Our target is a DUF3892 domain-containing protein from Sphingobacteriaceae.

The target sequence: MASYQVFCITKPNANSSHEHITHIGYHDDRTKVIIPVKAAIRRIDANPSEFYVQVEKEKVFVTVVRIDDRDPYIKTIPDSTKRDNLLSLEQC

The starting nanobody, numbered sequentially like the target: DVQLVESGGGLVQPGGSLRLSCAASESNFRKHTMAWYRQGPGEQRELVAVIGLTGVAAYADSVKGRFTISRDNAKNMVYLLMSNLRPEDTAVYYCNRADGGPWGQGTQVTVSS

In silico complex, binder last:
């Protein structure tokens, strides 16, 4: 099982955008693990299904956004809900 | 700035196969995870498959074992090989970067006896 559910994020304040997410948290075999976003990005680059957010009955993969001359950041793959499933998670 | 052109759709009988193609601009293709999405009649657009730059892929549960996503980085192409098609696979299929962007026209796949 290569997919981990993200259950929390760290950002400077409640209104921070995706670009300001610094950490994500997930469970690895019952152990809470918190990693820096740069580490998450490396793992998503290696495996696009590495992390997901649970939205009701669906798993929505976390993906990397790359814009020239800017640091990469993470967001959920766009879905029909138009909601930001990652930014709404609790703080780690 | 991405021109996305999907092709290869058509009418096919249940159990049949189709191969979809997506031509993308180089600027958004080379460093991006690419994806196929679909939108069925009266349904919301949903993810079908994703493929990272090195070729590692993942699939929606509804298509696992039947669909294969691939990419040709030299040609800036993404493909979706669809096998054992079912009527519920009927949809307009779109390709895009996994992080989203402007959508192309899509290509219609219709699975009907």
């Amino acid at each position: 099982m290569a997919s981990y559910q993200v259950f929390c994020i760290t950002k400077p304040n409640a209104n921070s955008s995706h670009e300001h997410i610094t950490h994500i948290g997930y469970h690895d075999d019952r152990t809470k693990v918190i990693i820096p976003v740069k580490a998450a990005i490396r793992r998503i680059d290696a495996n696009p299904s590495e992390f997901y957010v649970q939205v009701e009955k669906e798993k929505v993969f976390v993906t990397v956004v790359r814009i020239d001359d800017r640091d990469p950041y993470i967001k959920t793959i766009p879905d029909s809900t138009k909601r930001d499933n990652l930014l709404s998670l609790e703080q780690c | 700035d991405v021109q996305l052109v999907e092709s290869g759709g058509g009418l096919v009988q249940p159990g049949g196969s189709l191969r979809l193609s997506c031509a993308a601009s180089e600027s958004n293709f080379r460093k991006h995870t690419m994806a196929w999405y679909r939108q069925g009649p009266g349904e919301q657009r949903e993810l079908v498959a994703v493929i990272g730059l090195t070729g590692v892929a993942a699939y929606a549960d509804s298509v696992k074992g039947r669909f294969t996503i691939s990419r040709d980085n030299a040609k800036n192409m993404v493909y979706l090989l669809m096998s054992n098609l079912r009527p519920e696979d009927t949809a307009v299929y779109y390709c895009n970067r996994a992080d989203g962007g402007p959508w192309g026209q899509g290509t219609q796949v219709t699975v009907s006896s």

Nothing here is measured in a lab: every structure and every outcome is a computed prediction.

## Trial 1: A98M

With A98M, in CDR3, the binder is predicted to hold the target far less firmly than its parent, the starting design. The small alanine rests against the target's T63 and I77. Methionine may be too long for that space, but it yields no reliable pose to inspect.

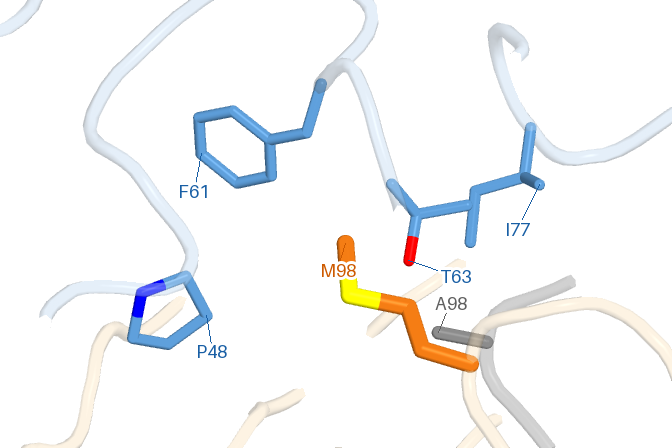
A98M near target T63 and I77, with the old side chain gray, the new one orange and target residues blue. Only one of the repeated predictions is pictured each time, with dashes for its possible hydrogen bonds; the text follows the consensus of the predictions, so the two can differ.

## Trial 2: H32D, A58I and D99K

Carrying H32D, A58I and D99K, the binder is expected to bind worse than the parent. In CDR1, aspartate nearly loses the histidine's contact with target R66. In CDR2, I58 adds target P48 and S49, while K99 in CDR3 gains a hydrogen bond to R66's backbone. Framework contacts also rearrange, so we can't single out a cause.

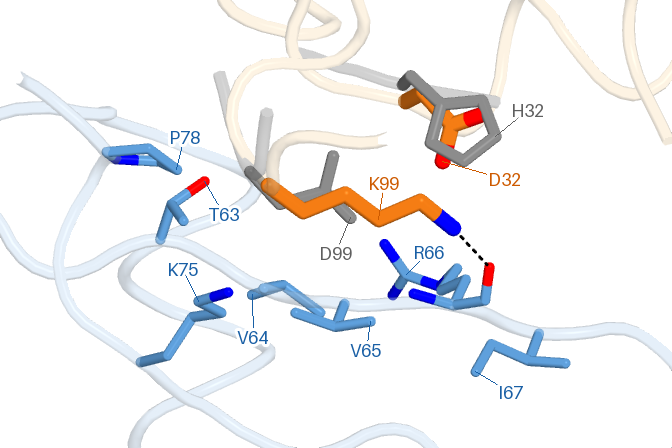
D99K and H32D near target V65, R66 and K75.

## Trial 3: A57S

On this prediction, A57S would make binding essentially no different. Neither side chain at this CDR2 position keeps steady contact with the target, so the added hydroxyl presumably has little to do. We keep alanine.

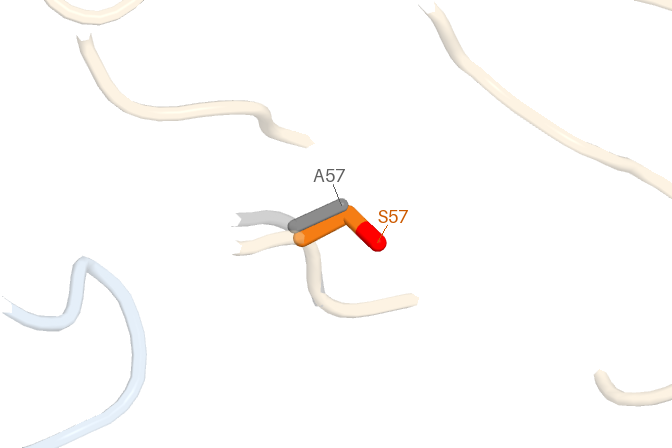
A57S, with no target residue close enough to draw.

## Trial 4: V56Y, A58H and D99R

With V56Y, A58H and D99R, the modelled binder holds the target much less firmly. The parent's V56 touches target N47 and P48, its A58 touches F61, and its D99 touches V65. All three side chains grow, but without a trustworthy pose we can't tell which matters.

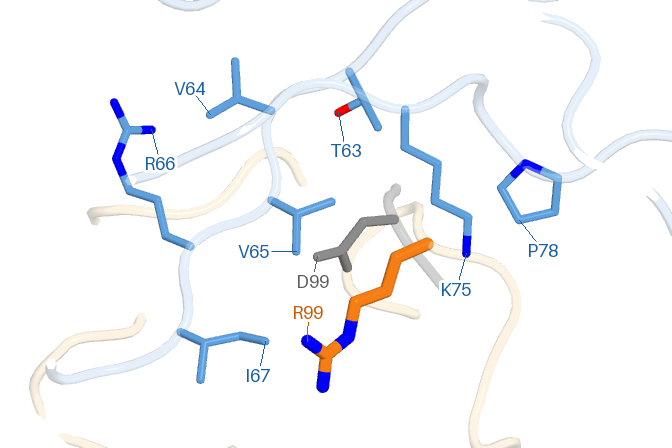
D99R near target V65, R66 and K75.

## Trial 5: T33I

Carrying T33I, in CDR1, the binder is predicted to bind better than the parent. Threonine only grazes the target's P48 and T63, whereas isoleucine settles against its I44 and V64. A longer, nonpolar side chain seems to suit these hydrophobic partners. The binder's L53 also gains a backbone hydrogen bond with target D45. This design becomes the parent.

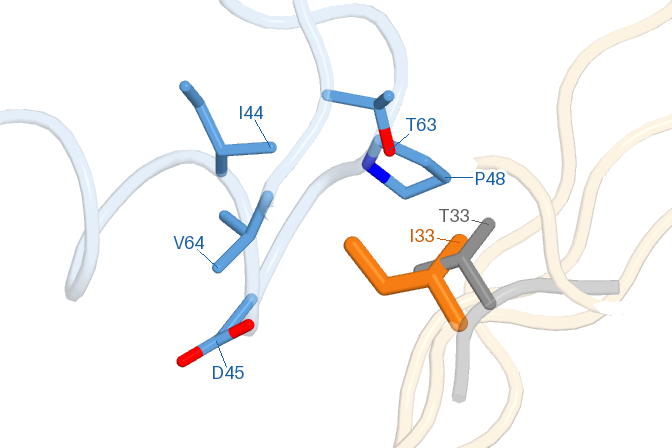
T33I among target I44, P48, T63 and V64.

## Trial 6: I33V

On this prediction, I33V would make binding far weaker. Valine loses target V64 and only brushes I44 and P48, and the binder's H32 comes away from target R66. Valine is about threonine's size, which suggests that being nonpolar is not enough: this position needs isoleucine's reach.

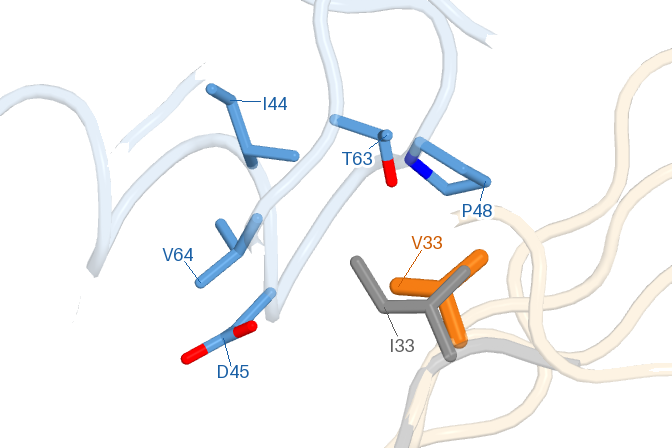
I33V near target I44, P48 and V64.

## Trial 7: V56T

With V56T, the binder is computed to hold the target about as firmly. Threonine keeps valine's contacts with target N47 and P48 and adds a hydrogen bond to the backbone of A46. That bond may merely repay the cost of taking a hydroxyl out of water. Valine stays.

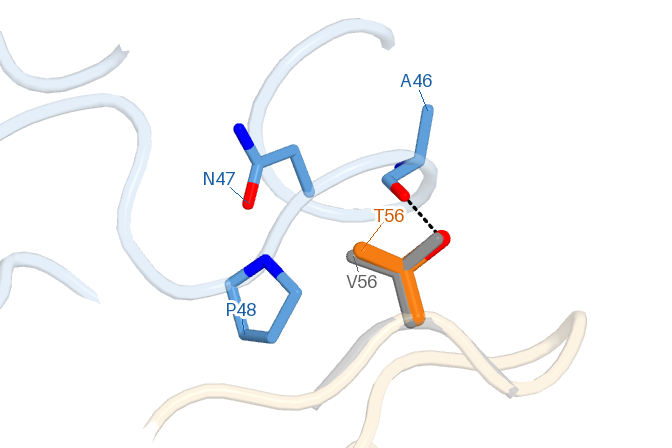
V56T beside target A46, N47 and P48.

## Trial 8: D99L

Carrying D99L, the binder is expected to bind worse than the parent. Leucine still lies against target V65, but the backbone hydrogen bond to target K75 disappears. Since that bond uses the binder's main chain, the new side chain probably disturbs it by altering how CDR3 sits.

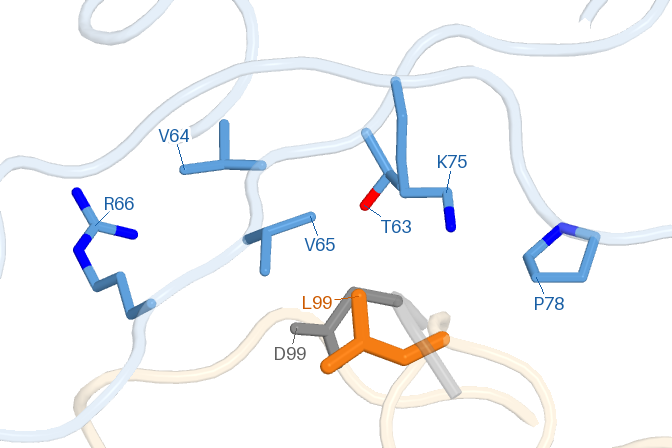
D99L near target V65 and K75.

## Trial 9: A98P

On this prediction, A98P would make binding weaker. Alanine touches target T63 in this parent, and proline adds I77. Next door, however, the binder's D99 loses its backbone hydrogen bond to target K75. Proline's ring restricts the main chain and may pull the loop out of alignment.

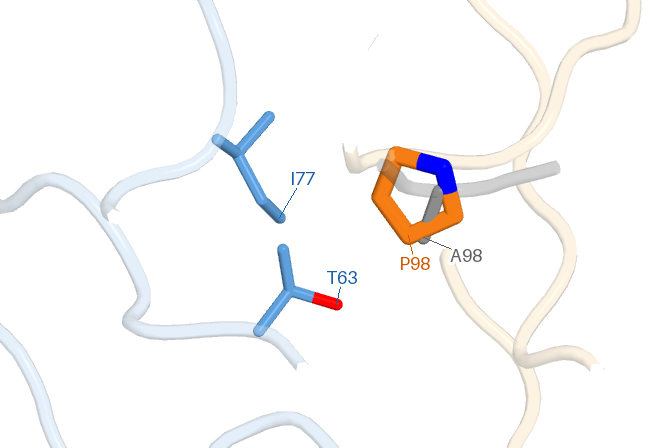
A98P beside target T63 and I77.

## Trial 10: K31T, I33P and V56A

With K31T, I33P and V56A, the binder is predicted to hold the target far less firmly, and no dependable pose emerges. In the parent, K31's backbone bonds to target R66, I33 meets I44 and V64, and V56 meets N47 and P48. Losing isoleucine is a plausible cause, given trial 6, but it isn't isolated here.

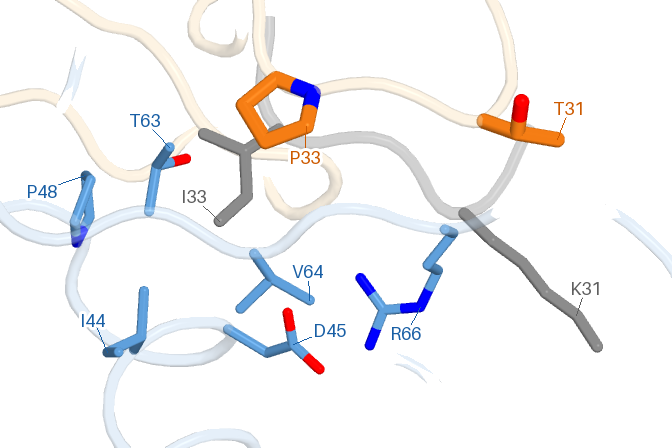
I33P and K31T near target I44, V64 and R66.

## Trial 11: R30S, V56F and D99Q

Carrying R30S, V56F and D99Q, the modelled binder binds better than the parent. Position 30, in CDR1, has no lasting target contact either way. F56 covers target N47 and P48, as valine does. Q99 retains target V65 and the backbone bond to K75, and its longer, neutral side chain adds a hydrogen bond to R66's backbone.

That bond could help, but K99 makes one too in the unsuccessful trial 2, and no change here is tested alone. All three pass into the new parent.

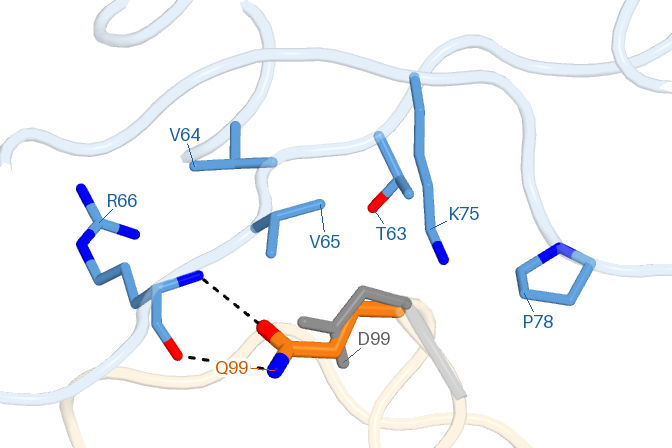
D99Q near target V65, R66 and K75.

## Trial 12: V50Q

On this prediction, V50Q, in CDR2, would make binding weaker. Valine touches target P48 and F61, and glutamine keeps only P48. The binder's I33 trades target V64 for P48, its Y37 loses I77, and its A58 loses F61. A longer, polar side chain may disrupt this largely hydrophobic patch.

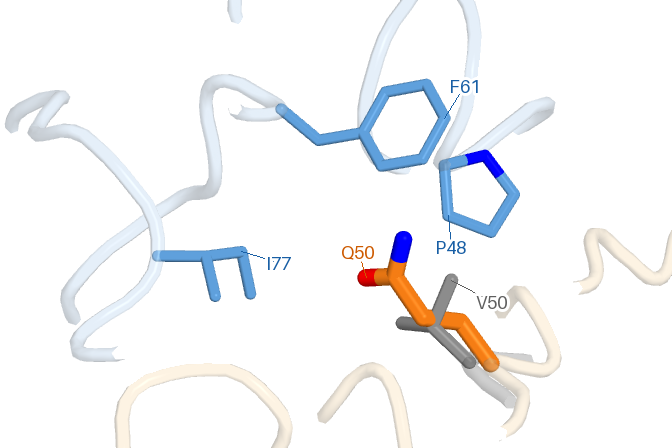
V50Q near target P48, F61 and I77.

## Trial 13: A98L

With A98L, the binder is expected to hold the target much less firmly. Alanine now touches target I77, and leucine adds T63. Although the binder's I33 picks up target P48, it loses V64, while H32 loses R66 and Y37 loses I77. The extra bulk seems to prop the two surfaces apart.

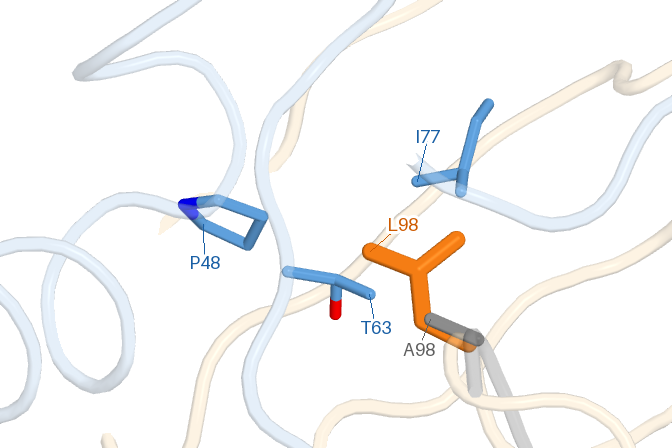
A98L near target P48, T63 and I77.

## Trial 14: A98P

Carrying A98P, this time alongside Q99, the binder is predicted to bind far worse than the parent. Proline touches target T63 as well as I77, and the binder's R97 gains a hydrogen bond to target R66's backbone. But Q99 loses its bonds to both R66 and K75, and Y37 loses I77. As in trial 9, proline appears to misplace its neighbor.

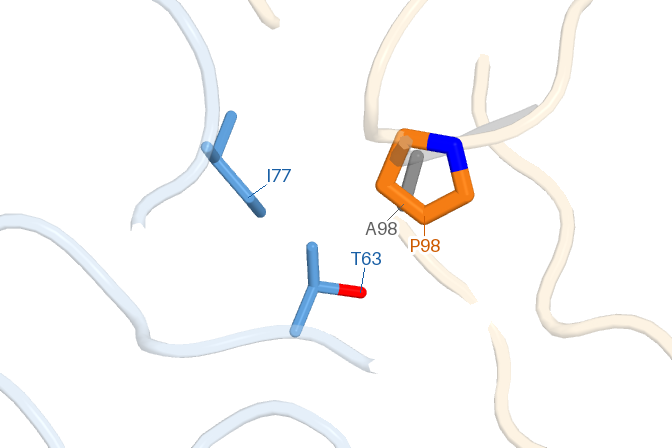
A98P next to target T63 and I77.

## Trial 15: L53F, A58S and A98L

On this prediction, L53F, A58S and A98L together would make binding far weaker. In the parent, L53 in CDR2 meets target D45, A58 meets F61, and A98 meets I77. The variant has no convincing pose. A98L alone is already very costly, so we learn little about the other two changes.

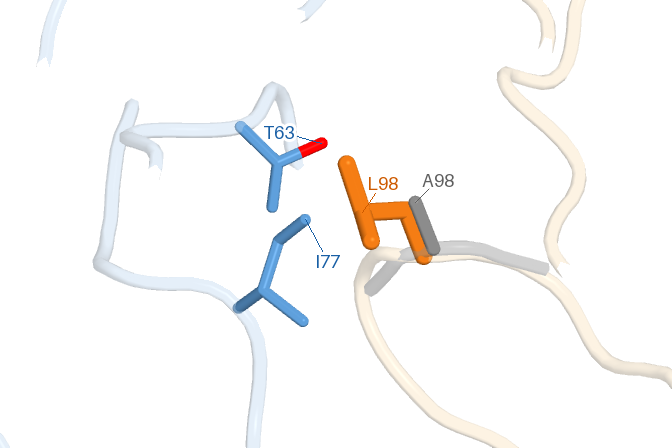
A98L near target T63 and I77, with the variant laid onto the parent's pose.

## Trial 16: V50A

With V50A, the binder is computed to hold the target more firmly. Alanine keeps target P48 and gives up F61, just as glutamine does. Here, though, the neighbors gain without losing: the binder's I33 and A58 reach target P48, and its Y37 reaches P78. A smaller side chain probably lets the surrounding surfaces close in. This becomes the parent.

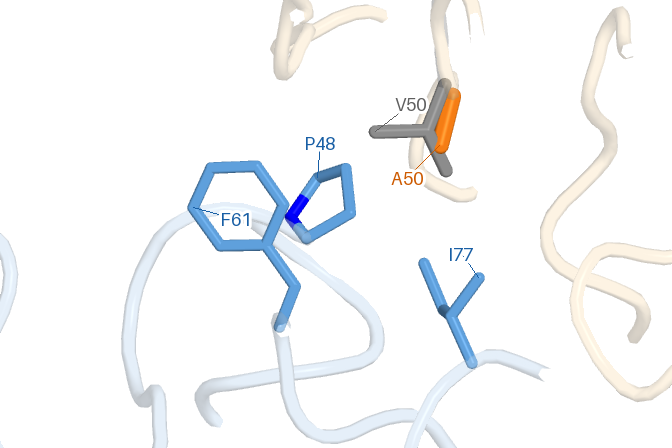
V50A near target P48, F61 and I77.

## Trial 17: L53K

Carrying L53K, the binder is expected to bind far worse than the parent. Leucine lies against target D45, and their backbones share a hydrogen bond. We might imagine lysine pairing with that aspartate, but it finds no steady contact. The pose shifts, the binder's K31 loses its bond to target R66, and Y37 loses I77 and P78. Leucine's packing may help hold the whole arrangement in place.

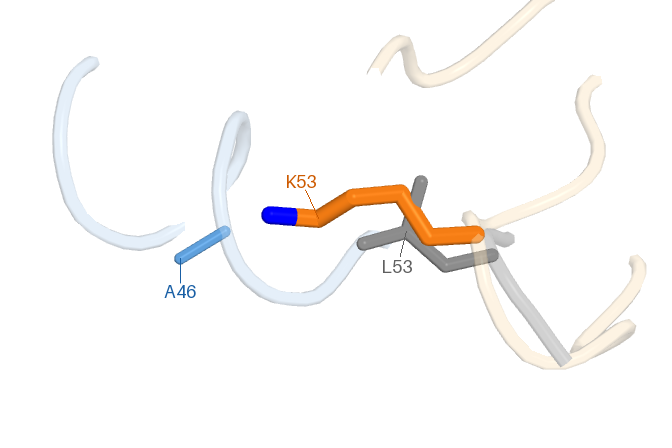
L53K near target A46, with the old binder laid onto the new pose.

## Trial 18: A58P

On this prediction, A58P would make binding much weaker. Alanine touches target P48, S49 and F61, and proline loses F61. Farther off, the binder's Y37 loses target I77 and P78, and its R45 loses a backbone hydrogen bond with S80. Proline may distort the binder's backbone enough to tilt the framework away.

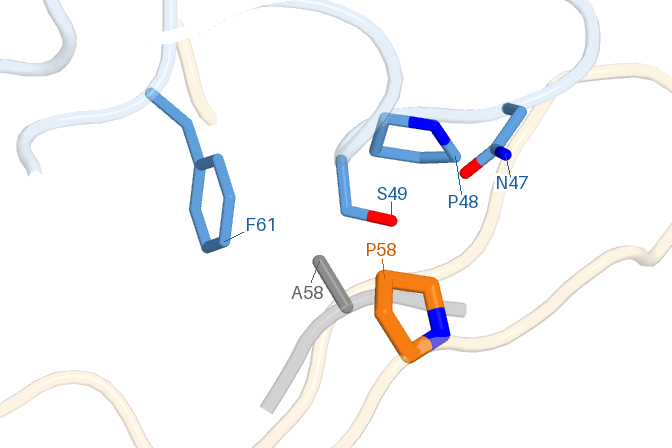
A58P near target P48, S49 and F61.

## The overall best design

The best design comes from trial 16 and carries R30S, T33I, V50A, V56F and D99Q. Its interface is modelled with confidence, and it is predicted to bind far better than the start.

Its sequence: DVQLVESGGGLVQPGGSLRLSCAASESNFSKHIMAWYRQGPGEQRELVAAIGLTGFAAYADSVKGRFTISRDNAKNMVYLLMSNLRPEDTAVYYCNRAQGGPWGQGTQVTVSS

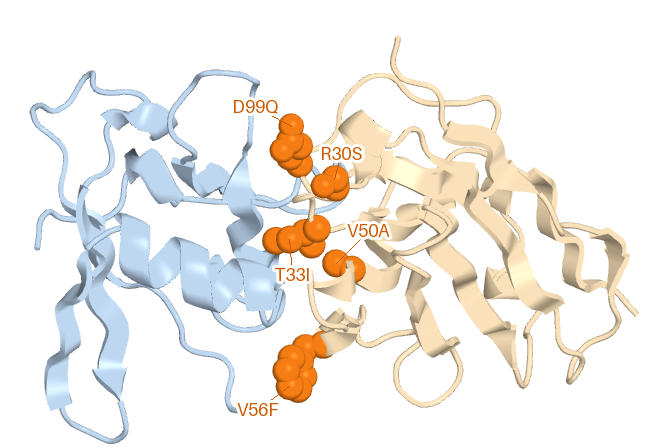
The whole final complex, with the target pale blue, the binder pale orange and side chains that differ from the start as orange spheres.

## What this target wants

The predictions favor nonpolar reach at binder position 33, where isoleucine meets target I44, D45, P48 and V64. They favor small side chains at 50, against target P48, and at 98, near T63 and I77: alanine does best at both. Alanine also suits 58, beside target P48, S49 and F61, and leucine at 53 preserves the contact with D45.

At 99, they favor a residue that keeps the backbone bond to target K75. Glutamine does so and also bonds to R66, though its benefit is seen only together with S30 and F56. Position 56, beside target A46 and N47, accepts valine, threonine or, in that combination, phenylalanine.

The binder's K31 and H32 also engage target R66. Its framework residues Y37 and Q44 through L47 cover target F61 and the loop from I77 to T81, and several weaker variants lose part of that contact.

The predictions argue against shortening 33, glutamine at 50, lysine at 53, bulk at 98, leucine at 99, and proline at 58 or 98. Above all, they favor side chains that let their neighbors keep their own contacts.